The target is immunity protein Imm1 from Oscillospiraceae, possibly one domain of it: MRIKHFGGTEYANNISEFSEILQKRYGNDVNEFWITNDTQDNPCLVILVNKEMANITYFPDGESLGFQSVGCQTGQTNEYCIFYTNTPEEEIEISRDSIISVNKAFEAAKKFFYKREMPDNIEWAEN

The starting minibinder was: MERFFKDFFDFRRAIFEFLLKFRRKRKNDRDNEIYEKFLDLYEKFKENPDGKDEFFEFIKKFVK

Computed backbone of the complex, before any changes:
Amino acid sequence: MRIKHFGGTEYANNISEFSEILQKRYGNDVNEFWITNDTQDNPCLVILVNKEMANITYFPDGESLGFQSVGCQTGQTNEYCIFYTNTPEEEIEISRDSIISVNKAFEAAKKFFYKREMPDNIEWAEN
Amino acid sequence: MERFFKDFFDFRRAIFEFLLKFRRKRKNDRDNEIYEKFLDLYEKFKENPDGKDEFFEFIKKFVK
Repeated sequence: MRIKHFGGTEYANNISEFSEILQKRYGNDVNEFWITNDTQDNPCLVILVNKEMANITYFPDGESLGFQSVGCQTGQTNEYCIFYTNTPEEEIEISRDSIISVNKAFEAAKKFFYKREMPDNIEWAEN
Repeated sequence: MERFFKDFFDFRRAIFEFLLKFRRKRKNDRDNEIYEKFLDLYEKFKENPDGKDEFFEFIKKFVK
């Protein structure tokens, strides 16, 4: 499993190594994980982490706009949280309705590690 | 955004960042219009990949 994140590109051959990589944080307790097969860019799982919050996106192939996690619905569509992309200093605002717990996102990552398929513990919305 | 100028493979990242910002954002009709323009340009890009600069120029306005 290939993992591209703020610390660089790493490879995990087992779930223990994979789990250790997912614990890595930079800046103010953040990271961005692009998770793929070792040699292929698809399917791809993307996880943004800010402390205990996460957003997770699944790309089945190179032409899909992907699927985002559905989080806790507040009835408000204009509430946002700050996450970071590309570097631990580059901010992006993410709607609260797509935010889940980091534990749920990492559970999904483990399912993806074993099955290489769309994780079934996530409620998905098509983009 | 500087990454769009430096890396050809940043195309997927541009899509990802735009969708994070705009797909679930339903503040007003303008935000919906921006999203619809993105979909239109994305479809044109899929039909003609040589049109990447038009698509990247559009995305650059909204991903910072």

All structures and binding outcomes here are computed predictions, and none comes from an assay.

## Mutant 1

The combination of p.Phe16Ile, p.Glu17Trp and p.Tyr42Phe was predicted to bind more loosely than the starting binder, which remained the reference. In the binder's first helix, Phe16 had covered target Trp34, Val46, Leu48, Thr57 and Phe59, while Glu17 hydrogen-bonded to target Thr85. In the second helix, Tyr42 had bonded to the backbone of target Glu63, which phenylalanine's side chain cannot do. The mutant could not be placed reliably, leaving the cause unresolved.

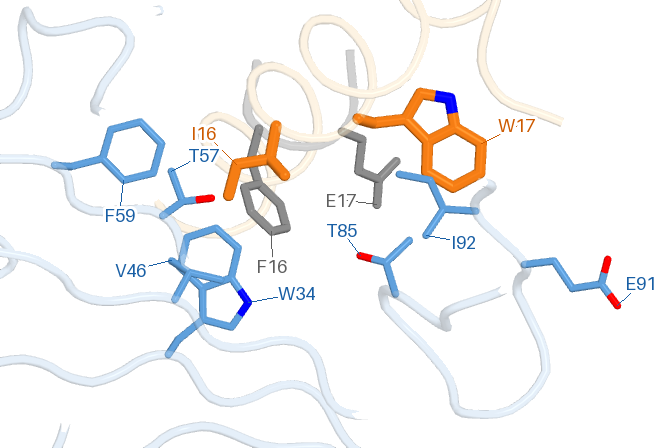
Mutations p.Phe16Ile and p.Glu17Trp with target Trp34, Val46, Phe59 and Thr85, showing old side chains in gray, new ones in orange and target residues in blue. Only one of the repeated predictions is pictured each time, with dashes for its possible hydrogen bonds; a bond that most other predictions lack is treated as absent in the text.

## Mutant 2

With p.Tyr42Gly alone, predicted binding went down. Glycine removed both the ring that lay against target Leu65 and the hydroxyl that could bond to target Glu63, and it also tends to destabilize helices. Any of these might have mattered, but no dependable model of the complex emerged.

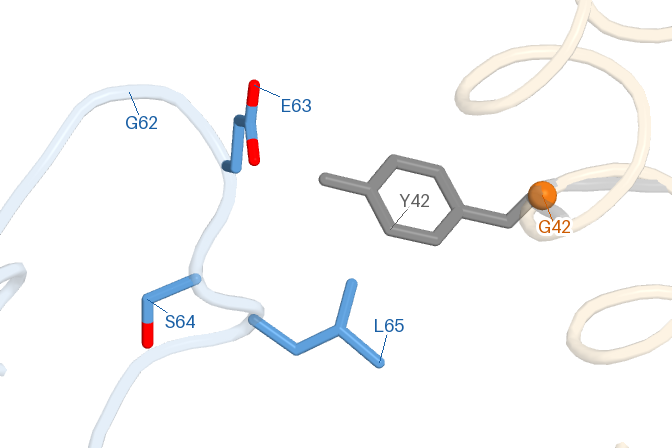
Mutation p.Tyr42Gly, laid onto the earlier pose, with target Gly62, Glu63, Ser64 and Leu65.

## Mutant 3

Against the reference, the p.Arg23Glu, p.Arg24Lys and p.Lys25Arg mutant roughly tied on predicted affinity and was not kept. All three positions lie in the loop between the binder's helices. Position 23 traded packing on target Asn127 for a glancing contact with Gln68. Position 24 lost target Ser95 and a salt bridge to Asp97, while 25 stayed unengaged. Those loop contacts therefore seemed dispensable.

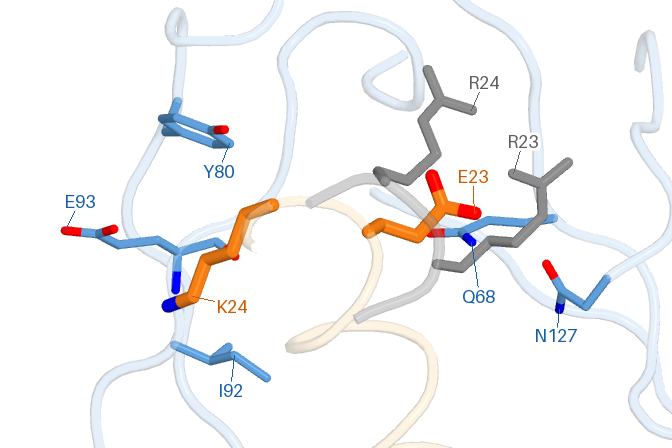
Mutations p.Arg24Lys and p.Arg23Glu, with the old binder laid onto the new pose, and target Gln68, Tyr80, Glu93 and Asn127.

## Mutant 4

The affinity prediction for p.Met1Ile, p.Arg12Ile, p.Arg13Gly and p.Phe38Tyr came back sharply down. Both first-helix arginines had rested on target Trp34, with Arg12 bonding to target Asp41 and Asn42 and Arg13 pairing with Glu32. Second-helix Phe38 had touched target Leu65, whereas terminal Met1 was free. Losing the arginines' polar groups was a plausible cause, though there was no trustworthy pose to check.

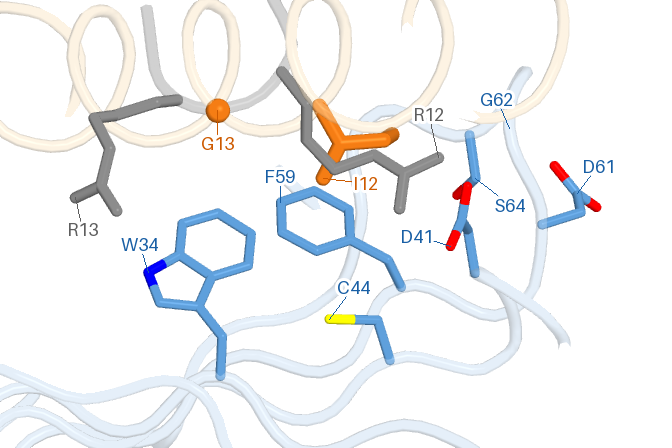
Mutations p.Arg12Ile and p.Arg13Gly with target Trp34, Asp41, Phe59 and Asp61.

## Mutant 5

The p.Arg26Lys mutant's predicted engagement with the target strengthened, and it became the reference. Neither side chain at this loop position held a lasting contact with the target, and both are positive, so the contacts did not explain the gain.

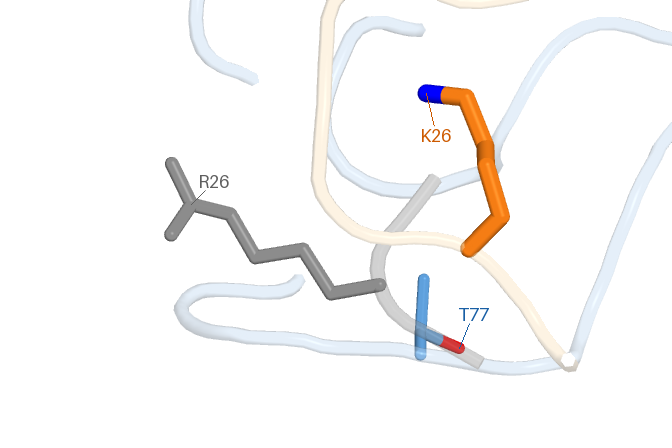
Mutation p.Arg26Lys with target Thr77.

## Mutant 6

Together, p.Glu17Asp, p.Leu20Phe and p.Lys25Asn were flagged as probably looser than the reference. Leu20, at the end of the first helix, had nestled against target Ile92 and Ile94. Binder Glu17 had sat near the like-charged target Glu90, and Lys25 against target Gln76. Aspartate kept the unfavorable charge and phenylalanine added bulk, but the mutant's placement was too uncertain to blame either.

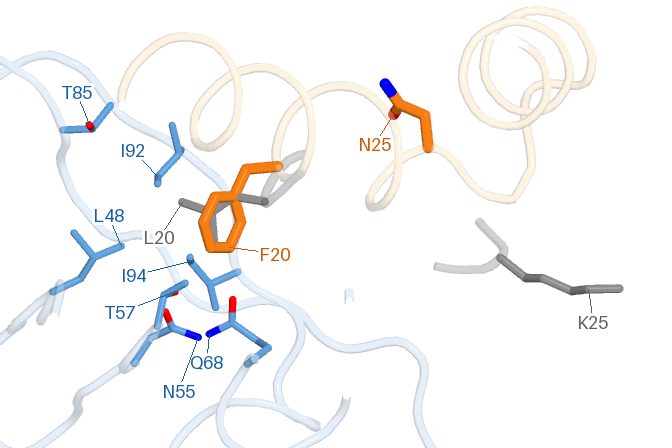
Mutations p.Leu20Phe and p.Lys25Asn with target Leu48, Gln68, Ile92 and Ile94.

## Mutant 7

Applying p.Phe8Ala, p.Leu20His and p.Lys64Asp lowered predicted binding. In the first helix, Ala8 kept target Asp41 but lost Gly62. His20 still met target Ile92 and Ile94 and added a hydrogen bond to Gln68, while the binder's last residue lost a faint contact with target Glu90. Binder Phe16 also slipped off target Phe59. The extra bond may not have repaid putting a polar ring against two isoleucines.

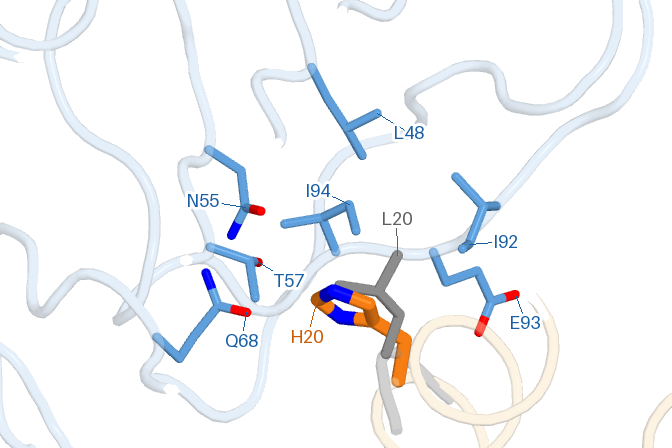
Mutation p.Leu20His with target Gln68, Ile92 and Ile94.

## Mutant 8

The p.Phe8Met, p.Arg12Gln and p.Arg24Asp mutant beat the reference on predicted affinity and replaced it. Gln12 reproduced arginine's contacts, lying against target Trp34 and Phe59 and bonding to Asn42 and the Asp61 backbone, so that job apparently needed no charge. Met8 kept target Gly62 but lost Asp41, and Asp24 settled against target Ser95. Binder Arg13 and Glu17 gained bonds to target Asn86. No single mutation could be credited.

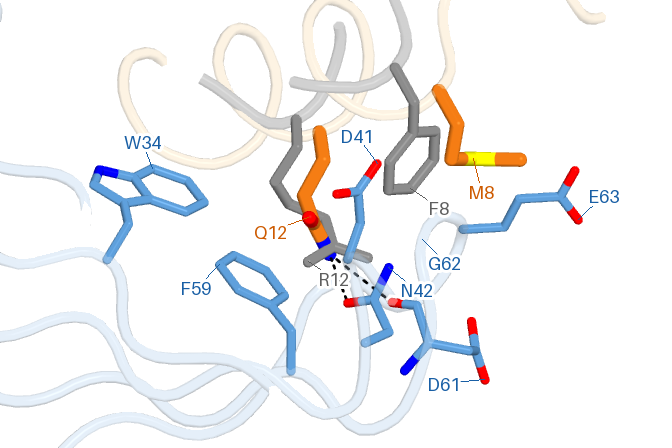
Mutations p.Arg12Gln and p.Phe8Met with target Trp34, Asn42, Phe59, Asp61 and Gly62.

## Mutant 9

For p.Arg13Lys, the affinity prediction came back down. Lysine preserved the salt bridge to target Glu32, the packing on Trp34 and the hydrogen bond to Asn86, so the contacts offered no explanation. Arginine's flat guanidinium group may simply suit this spot beside a tryptophan better than a small amine does.

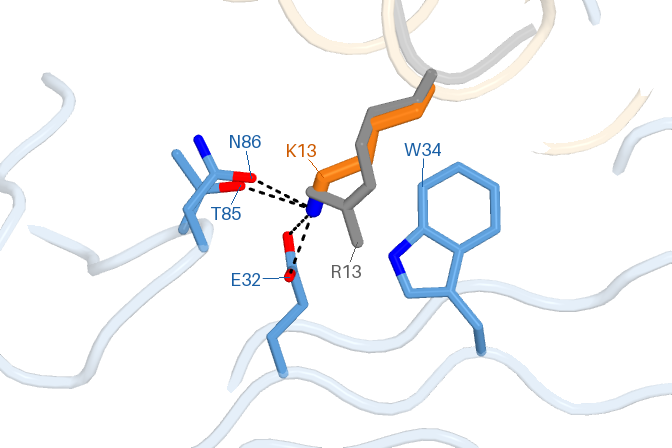
Mutation p.Arg13Lys with target Glu32, Trp34, Thr85 and Asn86.

## Mutant 10

With p.Lys25Arg, p.Phe45Trp and p.Lys46Leu, modelled engagement faded. Arg25 kept lysine's packing on target Tyr80 and its salt bridge to Glu93. In the second helix, Trp45 lay against target Glu63 as phenylalanine had, and Leu46 only grazed that residue. Nothing in these small changes accounted for the loss.

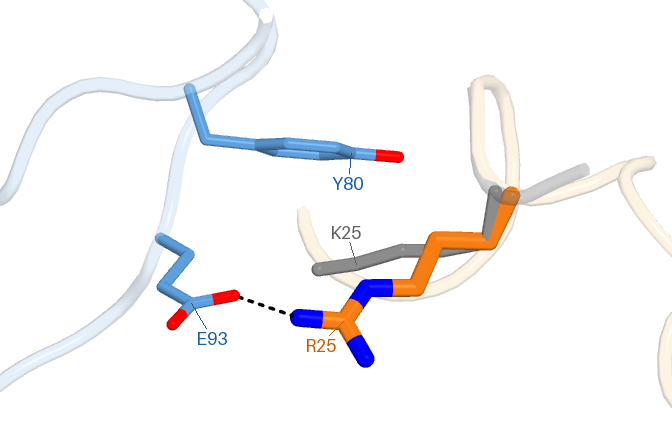
Mutation p.Lys25Arg with target Tyr80 and Glu93.

## Mutant 11

The set p.Arg3Gln, p.Ile15His, p.Phe16Leu and p.Leu20Tyr was flagged as probably far looser than the reference. Arg3, near the binder's N-terminus, had only brushed the target. The other three positions had formed a hydrophobic stripe, with Ile15 on target Leu65, Phe16 on the patch around Trp34, and Leu20 on Ile92 and Ile94. Polar rings at 15 and 20 may have spoiled that fit, although no reliable pose was obtained.

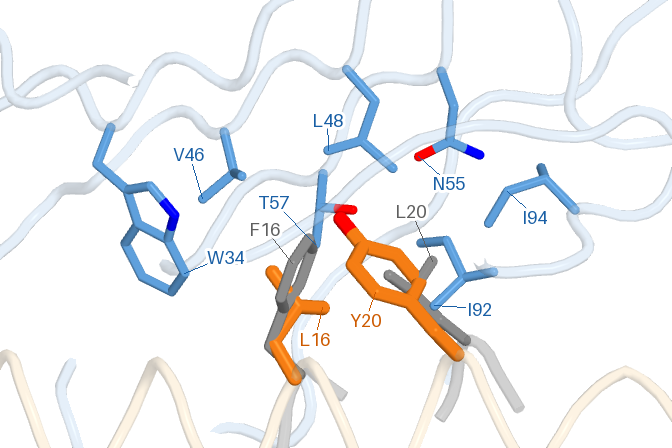
Mutations p.Phe16Leu and p.Leu20Tyr with target Trp34, Val46, Ile92 and Ile94.

## Mutant 12

When p.Leu19Val, p.Arg23Lys and p.Phe45Trp were applied, predicted binding went up, giving a new reference. Val19, in the first helix, gave up target Leu65 but kept Asn127. Lys23 left target Gln68, retained a hydrogen bond to Asn127 and added one to the Glu126 backbone, possibly securing the loop to the target's C-terminal end. Trp45 stayed on target Glu63. It had also appeared in mutant 10, so its own contribution was unclear.

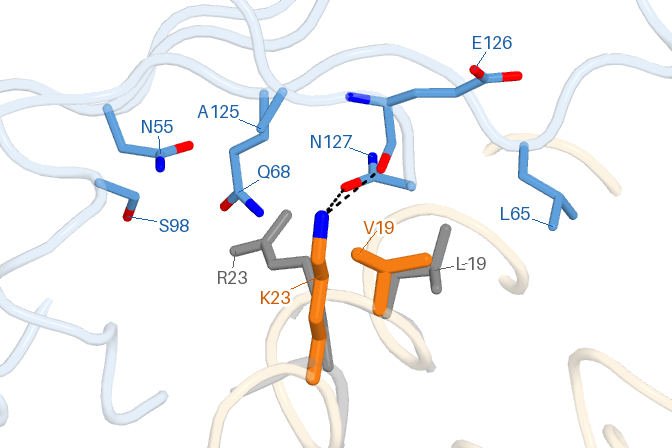
Mutations p.Arg23Lys and p.Leu19Val with target Leu65, Gln68, Glu126 and Asn127.

## Mutant 13

Against the reference, the p.Phe9Tyr, p.Phe38Pro and p.Leu39Val mutant lost heavily on predicted affinity. Tyr9, in the first helix, retained target Lys4 and Trp34, but Pro38 and Val39 made no lasting target contact. Proline cannot donate a helical backbone hydrogen bond and may have distorted the second helix. That would fit the loss of packing on target Leu65 and of the hydrogen bonds made by binder Tyr42 and Lys23.

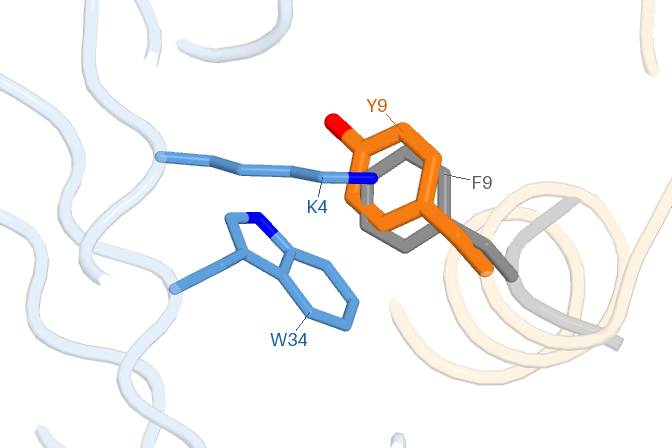
Mutation p.Phe9Tyr with target Lys4 and Trp34.

## Mutant 14

The prediction for p.Gln12Lys, p.Leu20Phe and p.Lys26Arg came back far down on affinity. Lys12 kept the bond to target Asn42 but switched its backbone partner from Asp61 to Asp41. Phe20 spread onto target Asn55 and Gln68, while binder Ile15 and Phe16 lost target Phe59, suggesting that the larger ring shifted the helix. Arg26 reversed the gain-producing mutation of mutant 5 and lacked the salt bridge that Lys26 had by then formed with target Asp97.

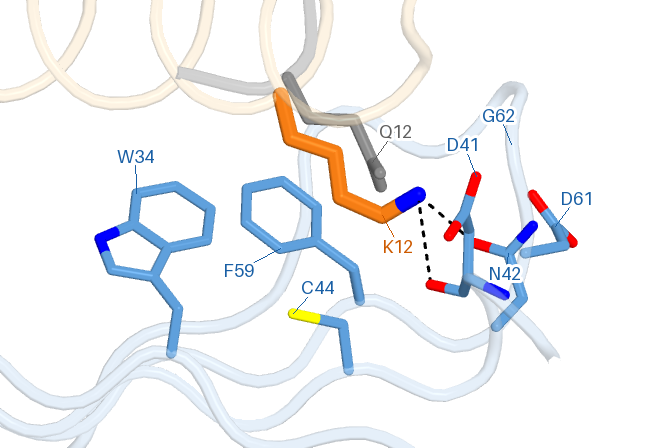
Mutation p.Gln12Lys with target Trp34, Asp41, Asn42, Phe59 and Asp61.

## Mutant 15

With p.Phe16Leu, p.Lys25Arg, p.Tyr42His and p.Lys46Leu, predicted engagement intensified, and this mutant became the reference. Leu16 held target Trp34, Val46 and Thr57 but released Leu48 and Phe59, and binder Gln12 regained Phe59. His42 preserved tyrosine's bond to the target Glu63 backbone and its packing on Leu65. Leu46 now rested against target Glu63, and Arg25 kept Tyr80 and the Glu93 backbone. Leu16, Arg25 and Leu46 had all appeared in losing mutants, so their value probably depended on the accompanying mutations.

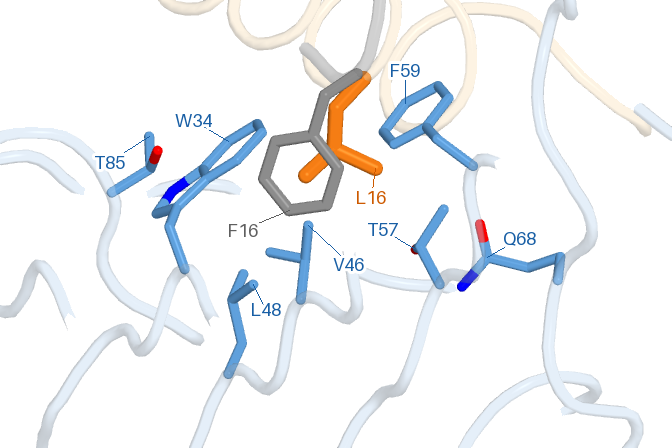
Mutation p.Phe16Leu with target Trp34, Val46, Leu48, Thr57 and Phe59.

## Mutant 16

Combining p.Gln12Met, p.Arg13Leu and p.Arg25Glu gave a mutant flagged as probably much looser. Met12 and Leu13 still covered target Trp34, but the hydrogen bonds to target Asn42, Asp61 and Asn86 vanished. Glu25 let go of target Tyr80 and Glu93, perhaps repelled by the latter. Hydrophobic packing seemed a poor substitute for the polar contacts, although the three effects were not separated.

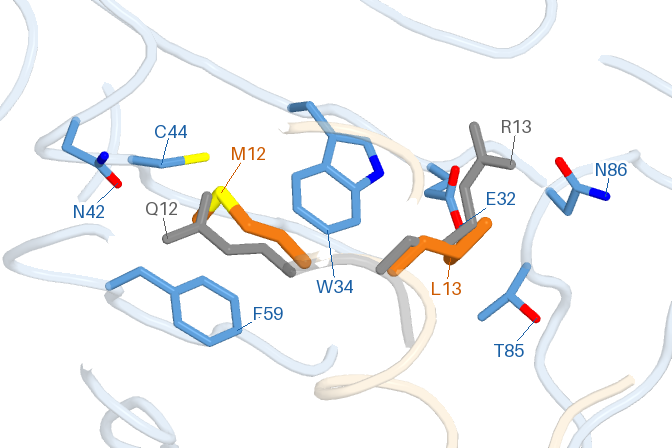
Mutations p.Gln12Met and p.Arg13Leu with target Glu32, Trp34, Asn42, Phe59 and Asn86.

## Mutant 17

Applying p.Phe11Tyr, p.Val19Ile and p.Tyr35Trp reduced predicted binding. Ile19 added target Leu65 to its contact with Asn127. Tyr11 in the first helix and Trp35 in the second lost marginal contacts with target Gly62 and Asn127, respectively. Binder Arg13 lost its bond to target Asn86, but salt bridges appeared elsewhere, so the contacts gave no clear cause.

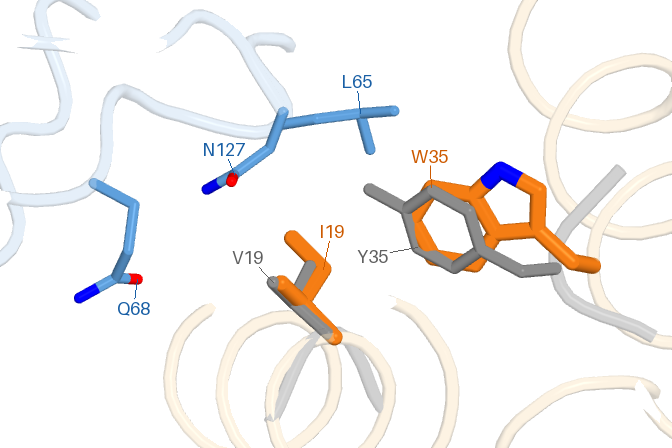
Mutations p.Val19Ile and p.Tyr35Trp with target Leu65, Gln68 and Asn127.

## What the predictions favor

Mutant 15, which also carried the mutations of mutants 5, 8 and 12, was the best design overall and was predicted to bind far better than the start: MERFFKDMFDFQRAILEFVLKFKDRKKNDRDNEIYEKFLDLHEKWLENPDGKDEFFEFIKKFVK

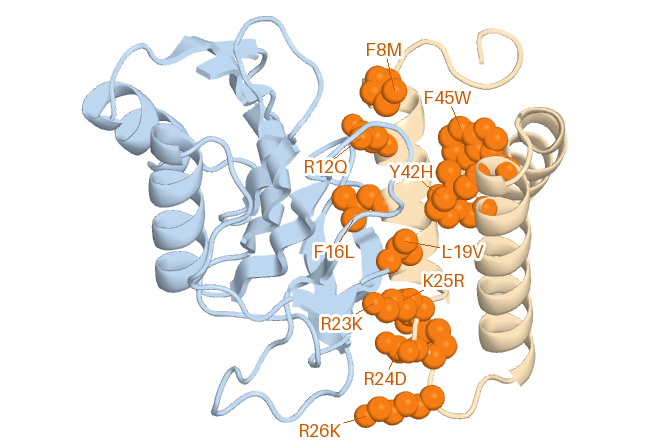
The final complex, with the target in pale blue, the binder in pale orange and side chains that differ from the start as orange spheres.

Most mutations came in groups, so most preferences were inferred. The predictions favored a first helix laying hydrophobic side chains across the target's strands: Phe9 on target Trp34, Ile15 on Phe59 and Leu65, leucine or phenylalanine at 16 on Trp34, Val46 and Thr57, and Leu20 on Ile92 and Ile94. Beside this stripe, they favored residues that both pack and hydrogen-bond, with glutamine at 12 reaching target Asn42 and Asp61, and arginine rather than lysine at 13.

In the loop, the best design used positive side chains, with Lys23 at target Glu126 and Asn127, Arg25 at Tyr80 and Glu93, and Lys26 at Asp97. On the second helix, the predictions favored Phe38 against target Leu65 and a hydrogen-bonding ring, tyrosine or histidine, at 42 for the Glu63 backbone.

The changes to avoid, going by the predicted losses, were rings at 20, nonpolar residues at 12 and 13, proline at 38 and glycine at 42.